The target is large ribosomal subunit protein bL25 from Burkholderiales.

Target sequence: MENHMKVVAFERQQQGTGASRRLRNAGKTTGIVYGGEAAPQMIELDHNALWHALKKEAFHSSILDLEVAGKSQRVLLRDVQYHPFRQLVLHVDFQRIDPKKKLHTKVPLHFLNAESSPAVKLSSAVVSHVVTEIEVECLPADLPEFLEVDLSKIEAGQSLHAKDIVLPNGVALTPHVDAENPVVASATIPAGAVSEEAAAGEGETPAA

Starting minibinder sequence: GEEEEMMRELLQFLKKRHDEYKASGYEEEAEQLRRYFLNHARKLKEKVKEGKLPEELLEEFEDDIKEFEKEQ

Modelled complex:
Amino acid sequence: MENHMKVVAFERQQQGTGASRRLRNAGKTTGIVYGGEAAPQMIELDHNALWHALKKEAFHSSILDLEVAGKSQRVLLRDVQYHPFRQLVLHVDFQRIDPKKKLHTKVPLHFLNAESSPAVKLSSAVVSHVVTEIEVECLPADLPEFLEVDLSKIEAGQSLHAKDIVLPNGVALTPHVDAENPVVASATIPAGAVSEEAAAGEGETPAA
Amino acid sequence: GEEEEMMRELLQFLKKRHDEYKASGYEEEAEQLRRYFLNHARKLKEKVKEGKLPEELLEEFEDDIKEFEKEQ
Repeated sequence: MENHMKVVAFERQQQGTGASRRLRNAGKTTGIVYGGEAAPQMIELDHNALWHALKKEAFHSSILDLEVAGKSQRVLLRDVQYHPFRQLVLHVDFQRIDPKKKLHTKVPLHFLNAESSPAVKLSSAVVSHVVTEIEVECLPADLPEFLEVDLSKIEAGQSLHAKDIVLPNGVALTPHVDAENPVVASATIPAGAVSEEAAAGEGETPAA
Repeated sequence: GEEEEMMRELLQFLKKRHDEYKASGYEEEAEQLRRYFLNHARKLKEKVKEGKLPEELLEEFEDDIKEFEKEQ
């Protein structure tokens, strides 16, 4: 059963003078819908509704149900332009989705179980989340809202890389992410005051 | 006018998105945006010839149009 977040938009008025300024003054945001077989379509959206939707992680990473003038289509959010000094969304880009074609998008990472890891329990290491999202390829039906990265077995000094992520069926890393294989999380012992590794490891077998 | 502003926004968007897909190696997506761009550039040329849009707008995108046309 489809359970996509809904976004309501309207066609932008293509004739007349000064309409773009009036739209911003009337609490509207401009946008573009592109991709698929149809031509690009310029749209307008309610700013406050959009602002609140953009706060949700799923809005950025999930397929959305976009309604333009009563006609629905499936899209992904591709870009957001924010005002540099005000809480305003200036522009949004949506890409139309073909259910039979693979798409690529960034999916958030949810890191789990670091507190139970050897790095944290035994070595008092600090676990850093190096990236918060990763780009994947999949069919729209296979797109996860997020990927879980289990840190329960991470050891001090160890790093996890993109290829270490357990991916759901139908989901693959994009070619450039697969080739680059970036670090996604690492466990390091702080160089500060007292290092348990320095104090303990030298004096203990195996010793460690 | 508003028609000029909207045409400029659209052409700028198509060029920007094309360049992003090209840099990331998404050649099929980049090609689609190139075709969109050229279709709208043709409409711009027609409207300039009809006097409905200023020639200065077409001049703004002249280099981009030439770049995209040579890939045919």

All structures and binding outcomes described here are computational predictions, not measurements.

Trial 1 changes binder glutamate 2 to aspartate, and the variant is predicted to engage the target far more strongly than the starting design does. Glu2, in helix 1, only grazes target Gln13, Gln15 and Gly16. Asp2 lies against target Gly18 and Ala19, hydrogen-bonds to the Gly18 backbone and forms a salt bridge with Arg22. Binder Glu9 also gains a hydrogen bond to target Ser20. In this particular background, the shorter side chain may place its carboxylate more favorably. The variant becomes the incumbent.

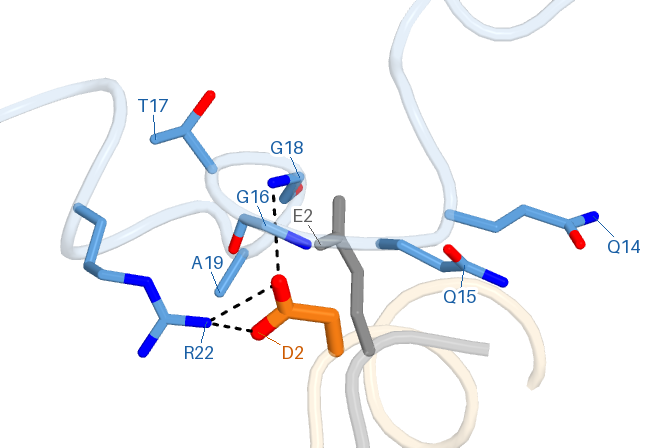
Glutamate 2 to aspartate beside target Gln14 through Ala19 and Arg22, with the old side chain in gray, the new one in orange and target residues in blue. Dashes in these pictures mark polar contacts in a single prediction; some don't hold up in repeat predictions, and the text doesn't count them.

Trial 2 changes binder phenylalanine 68 to leucine, and one would expect this variant to bind far more weakly than the incumbent. Neither side chain at this helix 3 position makes lasting contact with the target, and binder Asp2 even gains contacts with target Thr17, so the interface does not explain the loss. The larger ring may support the binder's own fold, and Phe68 is retained.

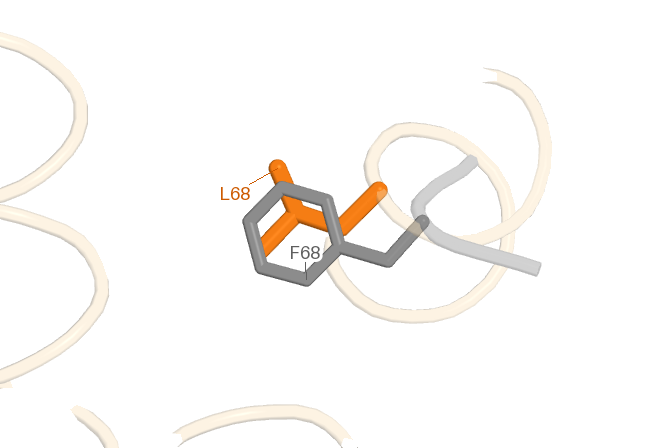
Phenylalanine 68 to leucine, with no target residue near enough to be drawn.

Trial 3, binder phenylalanine 13 to glutamate, is modelled as a severely compromised binder. Phe13, in helix 1, rests against Ile32, Tyr34 and Asp93 on the target's strands, whereas the Glu13 variant cannot be placed reliably on the target. A carboxylate is probably ill suited to a site bordered by a nonpolar isoleucine and an acidic aspartate. The incumbent stands.

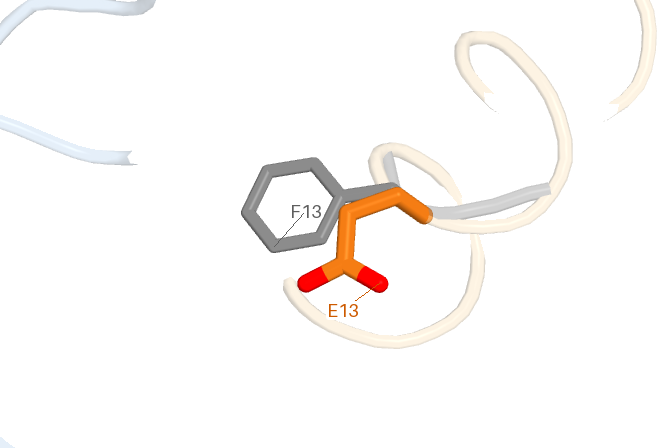
Phenylalanine 13 to glutamate, with the old binder superposed on the new pose and no target residue near enough to be drawn.

Trial 4 changes binder tyrosine 26 to glycine, which on this prediction would make binding much weaker. Tyr26 reaches from the loop between helices 1 and 2 to target His104, and with glycine the bound arrangement becomes uncertain. Loss of the ring and a more flexible loop could both contribute. Tyr26 stays.

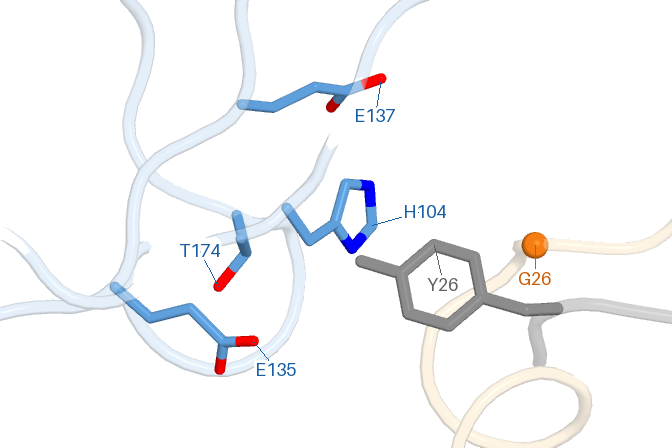
Tyrosine 26 to glycine near target His104, Glu135, Glu137 and Thr174.

Trial 5 combines binder phenylalanine 13 to tryptophan with tyrosine 36 to methionine, and the variant is predicted to engage the target far less strongly than the incumbent does. In the incumbent, Phe13 covers target Ile32, Tyr34 and Asp93, while Tyr36 in helix 2 lies against target Pro40. The variant has no well-defined placement. Tryptophan may be too bulky and methionine a poor replacement for a ring against proline, but the effects cannot be separated. Neither substitution is kept.

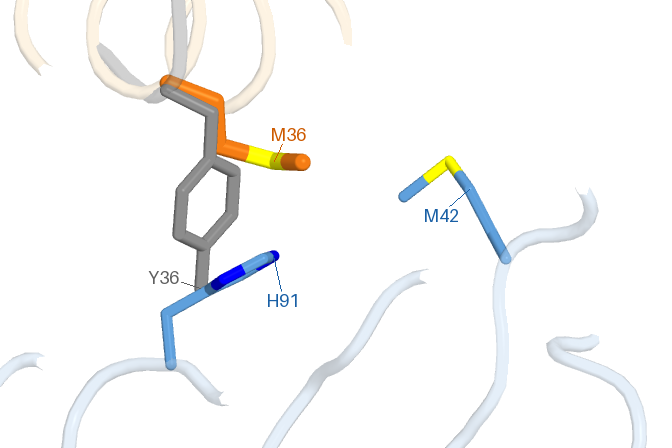
Tyrosine 36 to methionine near target Met42 and His91, with the old binder superposed on the new pose.

Trial 6 combines binder glutamate 3 to glutamine with leucine 10 to methionine, and one would expect the variant to bind more tightly than the incumbent. Both sites are in helix 1. Glu3 brushes target Gln14, and Gln3 has no persistent partner here. Leu10 contacts target Met42, whereas Met10 reaches Pro40 as well. The longer, flexible side chain plausibly covers this nonpolar patch better, although removing the charge at position 3 may also matter. Both substitutions are carried forward.

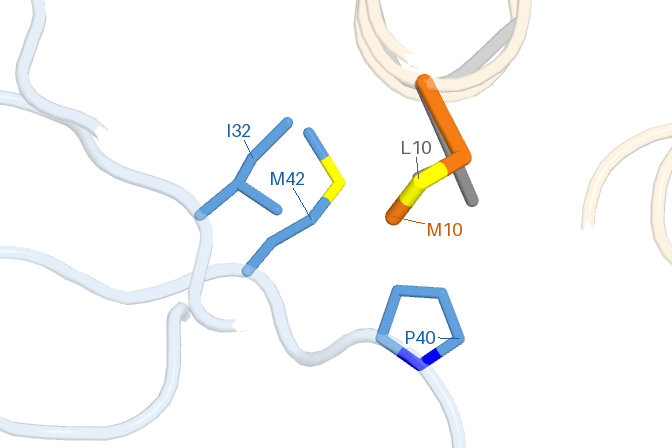
Leucine 10 to methionine beside target Ile32, Pro40 and Met42.

Trial 7, binder aspartate 2 to threonine with phenylalanine 13 to methionine, is modelled as a greatly impaired binder. In the incumbent, Asp2 touches target Gly16 and hydrogen-bonds to the Ala19 backbone, while Phe13 sits on target Ile32, Tyr34 and Asp93. The variant gives up both a charge and an aromatic ring, and its position is too uncertain to assign contacts or apportion the loss. It is set aside.

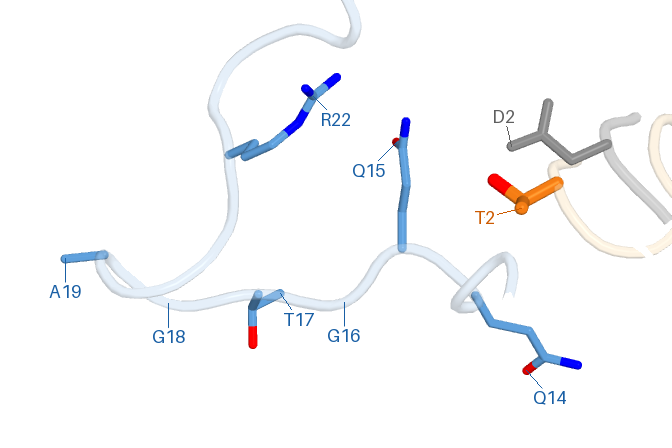
Aspartate 2 to threonine near target Gln14 through Ala19 and Arg22.

Trial 8 changes binder aspartate 2 to glutamate, which on this prediction would make little difference to binding. The contacts with target Gly16 and Ala19 give way to glancing ones with Arg12, Gln13 and Thr17, and binder Tyr21 loses contact with target His104. The advantage of aspartate in trial 1 thus seems to depend on the surrounding sequence, in a way the contacts do not explain. The incumbent keeps Asp2.

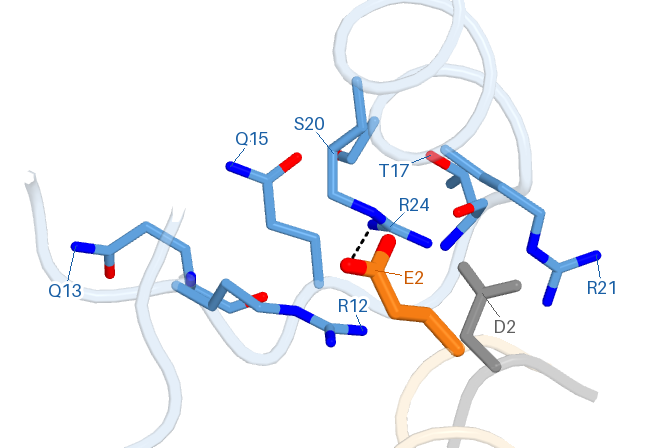
Aspartate 2 to glutamate near target Arg12, Gln13, Thr17 and Arg21.

Trial 9 changes binder glutamate 9 to alanine, and the variant is computed to engage the target less strongly than the incumbent does. Glu9, in helix 1, forms a salt bridge with target Arg12 and leans against Met42. Alanine only skims target Ile32 and Met42, so the loss probably reflects both the missing charge pair and the shorter reach. Glu9 is retained.

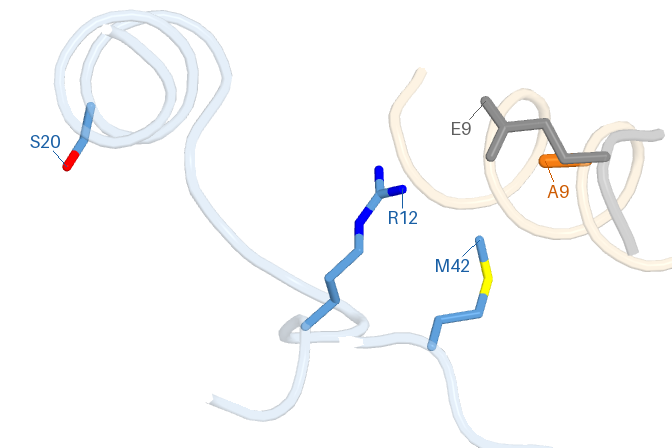
Glutamate 9 to alanine beside target Arg12, Ser20 and Met42.

Trial 10 combines binder methionine 6 to glycine with leucine 33 to phenylalanine, and one would expect far weaker binding than the incumbent's. Met6, in helix 1, lies against target Arg12 and Met42, whereas glycine scarcely reaches Met42. Position 33 in helix 2 still meets target Tyr34, but binder Arg17 and Tyr21 no longer pack against that ring. Glycine may leave a gap and loosen the helix, and phenylalanine may crowd its neighbors; the trial does not distinguish these possibilities. Neither is kept.

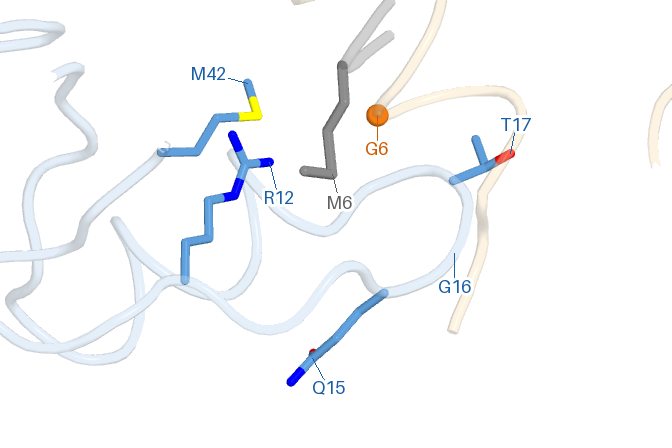
Methionine 6 to glycine near target Arg12, Gln15 through Thr17 and Met42.

Trial 11, binder leucine 33 to methionine, is modelled as an improved binder. Both side chains contact target Tyr34. Elsewhere, binder Tyr36 gains contact with target Ala39, and binder Tyr21 loses contact with target His104. These shifts offer no clear explanation, although unbranched methionine may adapt better to the space beside target Tyr34. The variant becomes the incumbent.

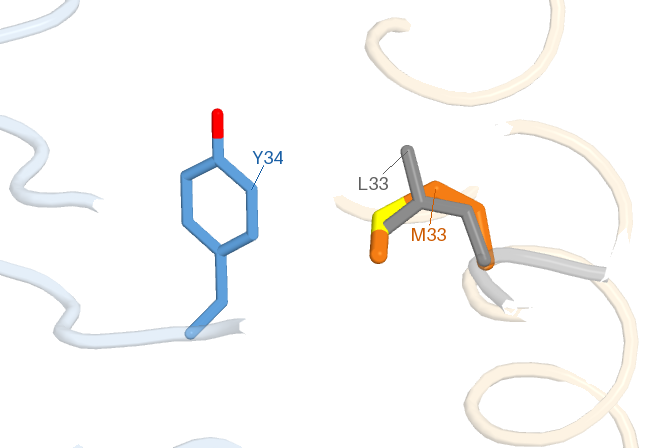
Leucine 33 to methionine beside target Tyr34.

Trial 12 changes binder phenylalanine 13 to methionine, which on this prediction would make binding much weaker. Met13 still meets target Ile32 and Tyr34 but not Asp93, while binder Glu5 gains contact with target Ser20. Tested alone, the substitution suggests that nonpolar character is insufficient here and that the broad, flat ring matters. Phe13 stays.

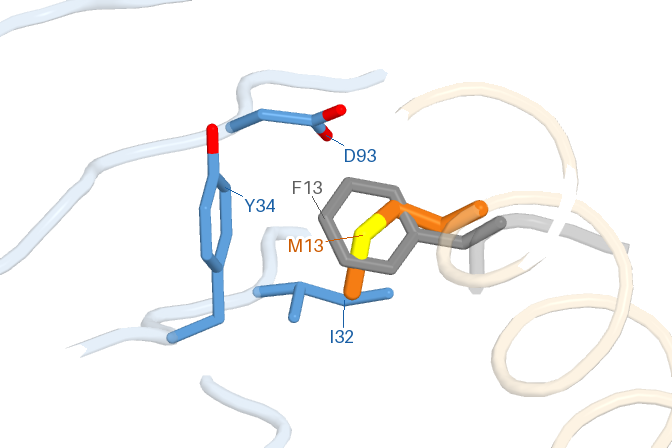
Phenylalanine 13 to methionine beside target Ile32, Tyr34 and Asp93.

Trial 13 combines binder leucine 14 to phenylalanine with tyrosine 21 to leucine, both in helix 1, and the variant is predicted to engage the target far less strongly than the incumbent does. Phe14 settles against target Pro40, which Leu14 only grazes. Leu21, however, loses the hydrogen bond and packing of Tyr21 with target Tyr34 and merely brushes His104. Binder Glu29 gains a hydrogen bond to target His104, and binder Tyr36 loses contact with target Ala39. Losing Tyr21 is a plausible cause, but Phe14 may contribute. The incumbent stands.

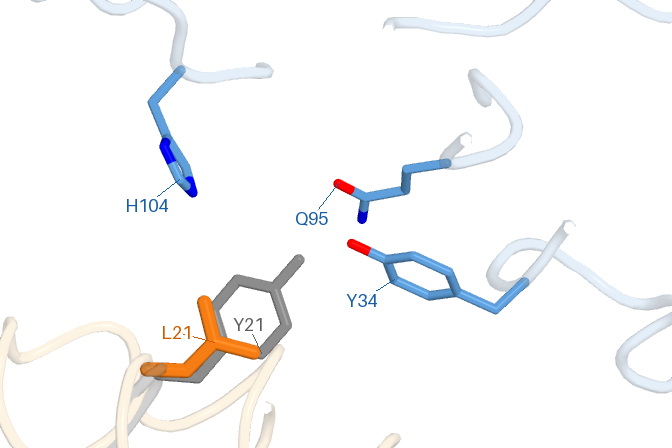
Tyrosine 21 to leucine near target Tyr34, Gln95 and His104.

Trial 14 changes binder phenylalanine 13 to isoleucine, and one would expect the variant to bind far more weakly than the incumbent. Ile13 keeps target Ile32, Tyr34 and Asp93 as partners, but neighboring contacts shift. Binder Met10 reaches target Ile32 and binder Arg17 hydrogen-bonds to target Tyr34, while binder Tyr21 loses both its hydrogen bond and its packing there. A branched side chain apparently cannot reproduce the ring's fit, and Phe13 is retained.

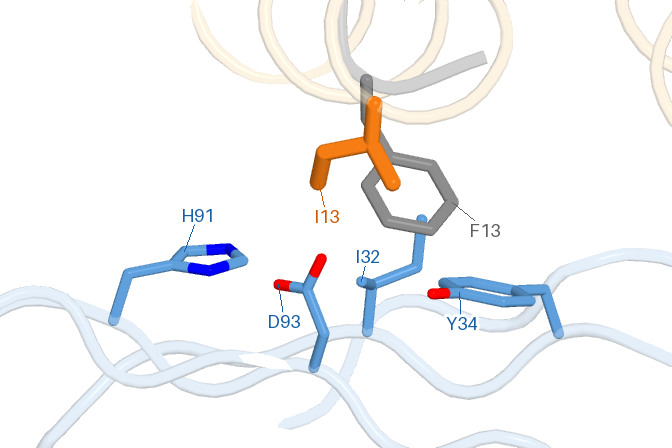
Phenylalanine 13 to isoleucine beside target Ile32, Tyr34, His91 and Asp93.

Trial 15, binder aspartate 2 to glutamate in the Met33 background, is modelled as a binder roughly equivalent to the incumbent. Asp2 contacts target Gly16 and Ala19, with a hydrogen bond to the Ala19 backbone. Glu2 instead lies against target Gln14 and Arg21, forming a salt bridge with the latter. One set of polar contacts may offset the other, and the incumbent is unchanged.

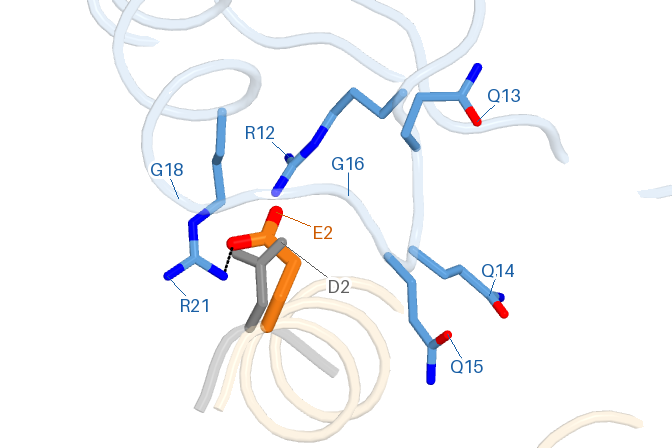
Aspartate 2 to glutamate near target Arg12 through Gly16, Gly18 and Arg21.

The best design overall comes from trial 11. It carries Asp2, Gln3, Met10 and Met33, has a confidently modelled interface and is predicted to bind far more strongly than the starting design.

Final sequence: GDQEEMMREMLQFLKKRHDEYKASGYEEEAEQMRRYFLNHARKLKEKVKEGKLPEELLEEFEDDIKEFEKEQ

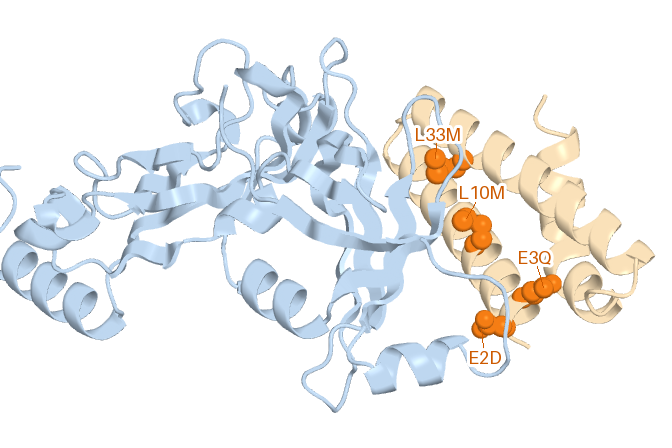
The whole final complex, with the target in pale blue, the binder in pale orange and side chains that differ from the start as orange spheres.

The predictions favor a binder that places phenylalanine at position 13 over target Ile32, Tyr34 and Asp93, and surrounds Tyr34 with binder Arg17, Tyr21 and Met33, where methionine is preferred to leucine. They also favor an acidic Glu9 opposite target Arg12 and an aromatic Tyr26 against target His104. Binder Met6, Met10 and Tyr36 cover the nonpolar patch at target Pro40 and Met42, although these, like Tyr21, are tested only in paired substitutions. Binder Lys16 and Arg17 supply untested salt bridges to target Asp79 and Asp93, and position 2 accepts either acidic residue once Gln3 and Met10 are present. The predictions argue against glutamate or nonaromatic hydrophobic residues at binder position 13, against trimming away the side chains at 9 and 26, and against leucine at 68, even though it makes no lasting contact with the target.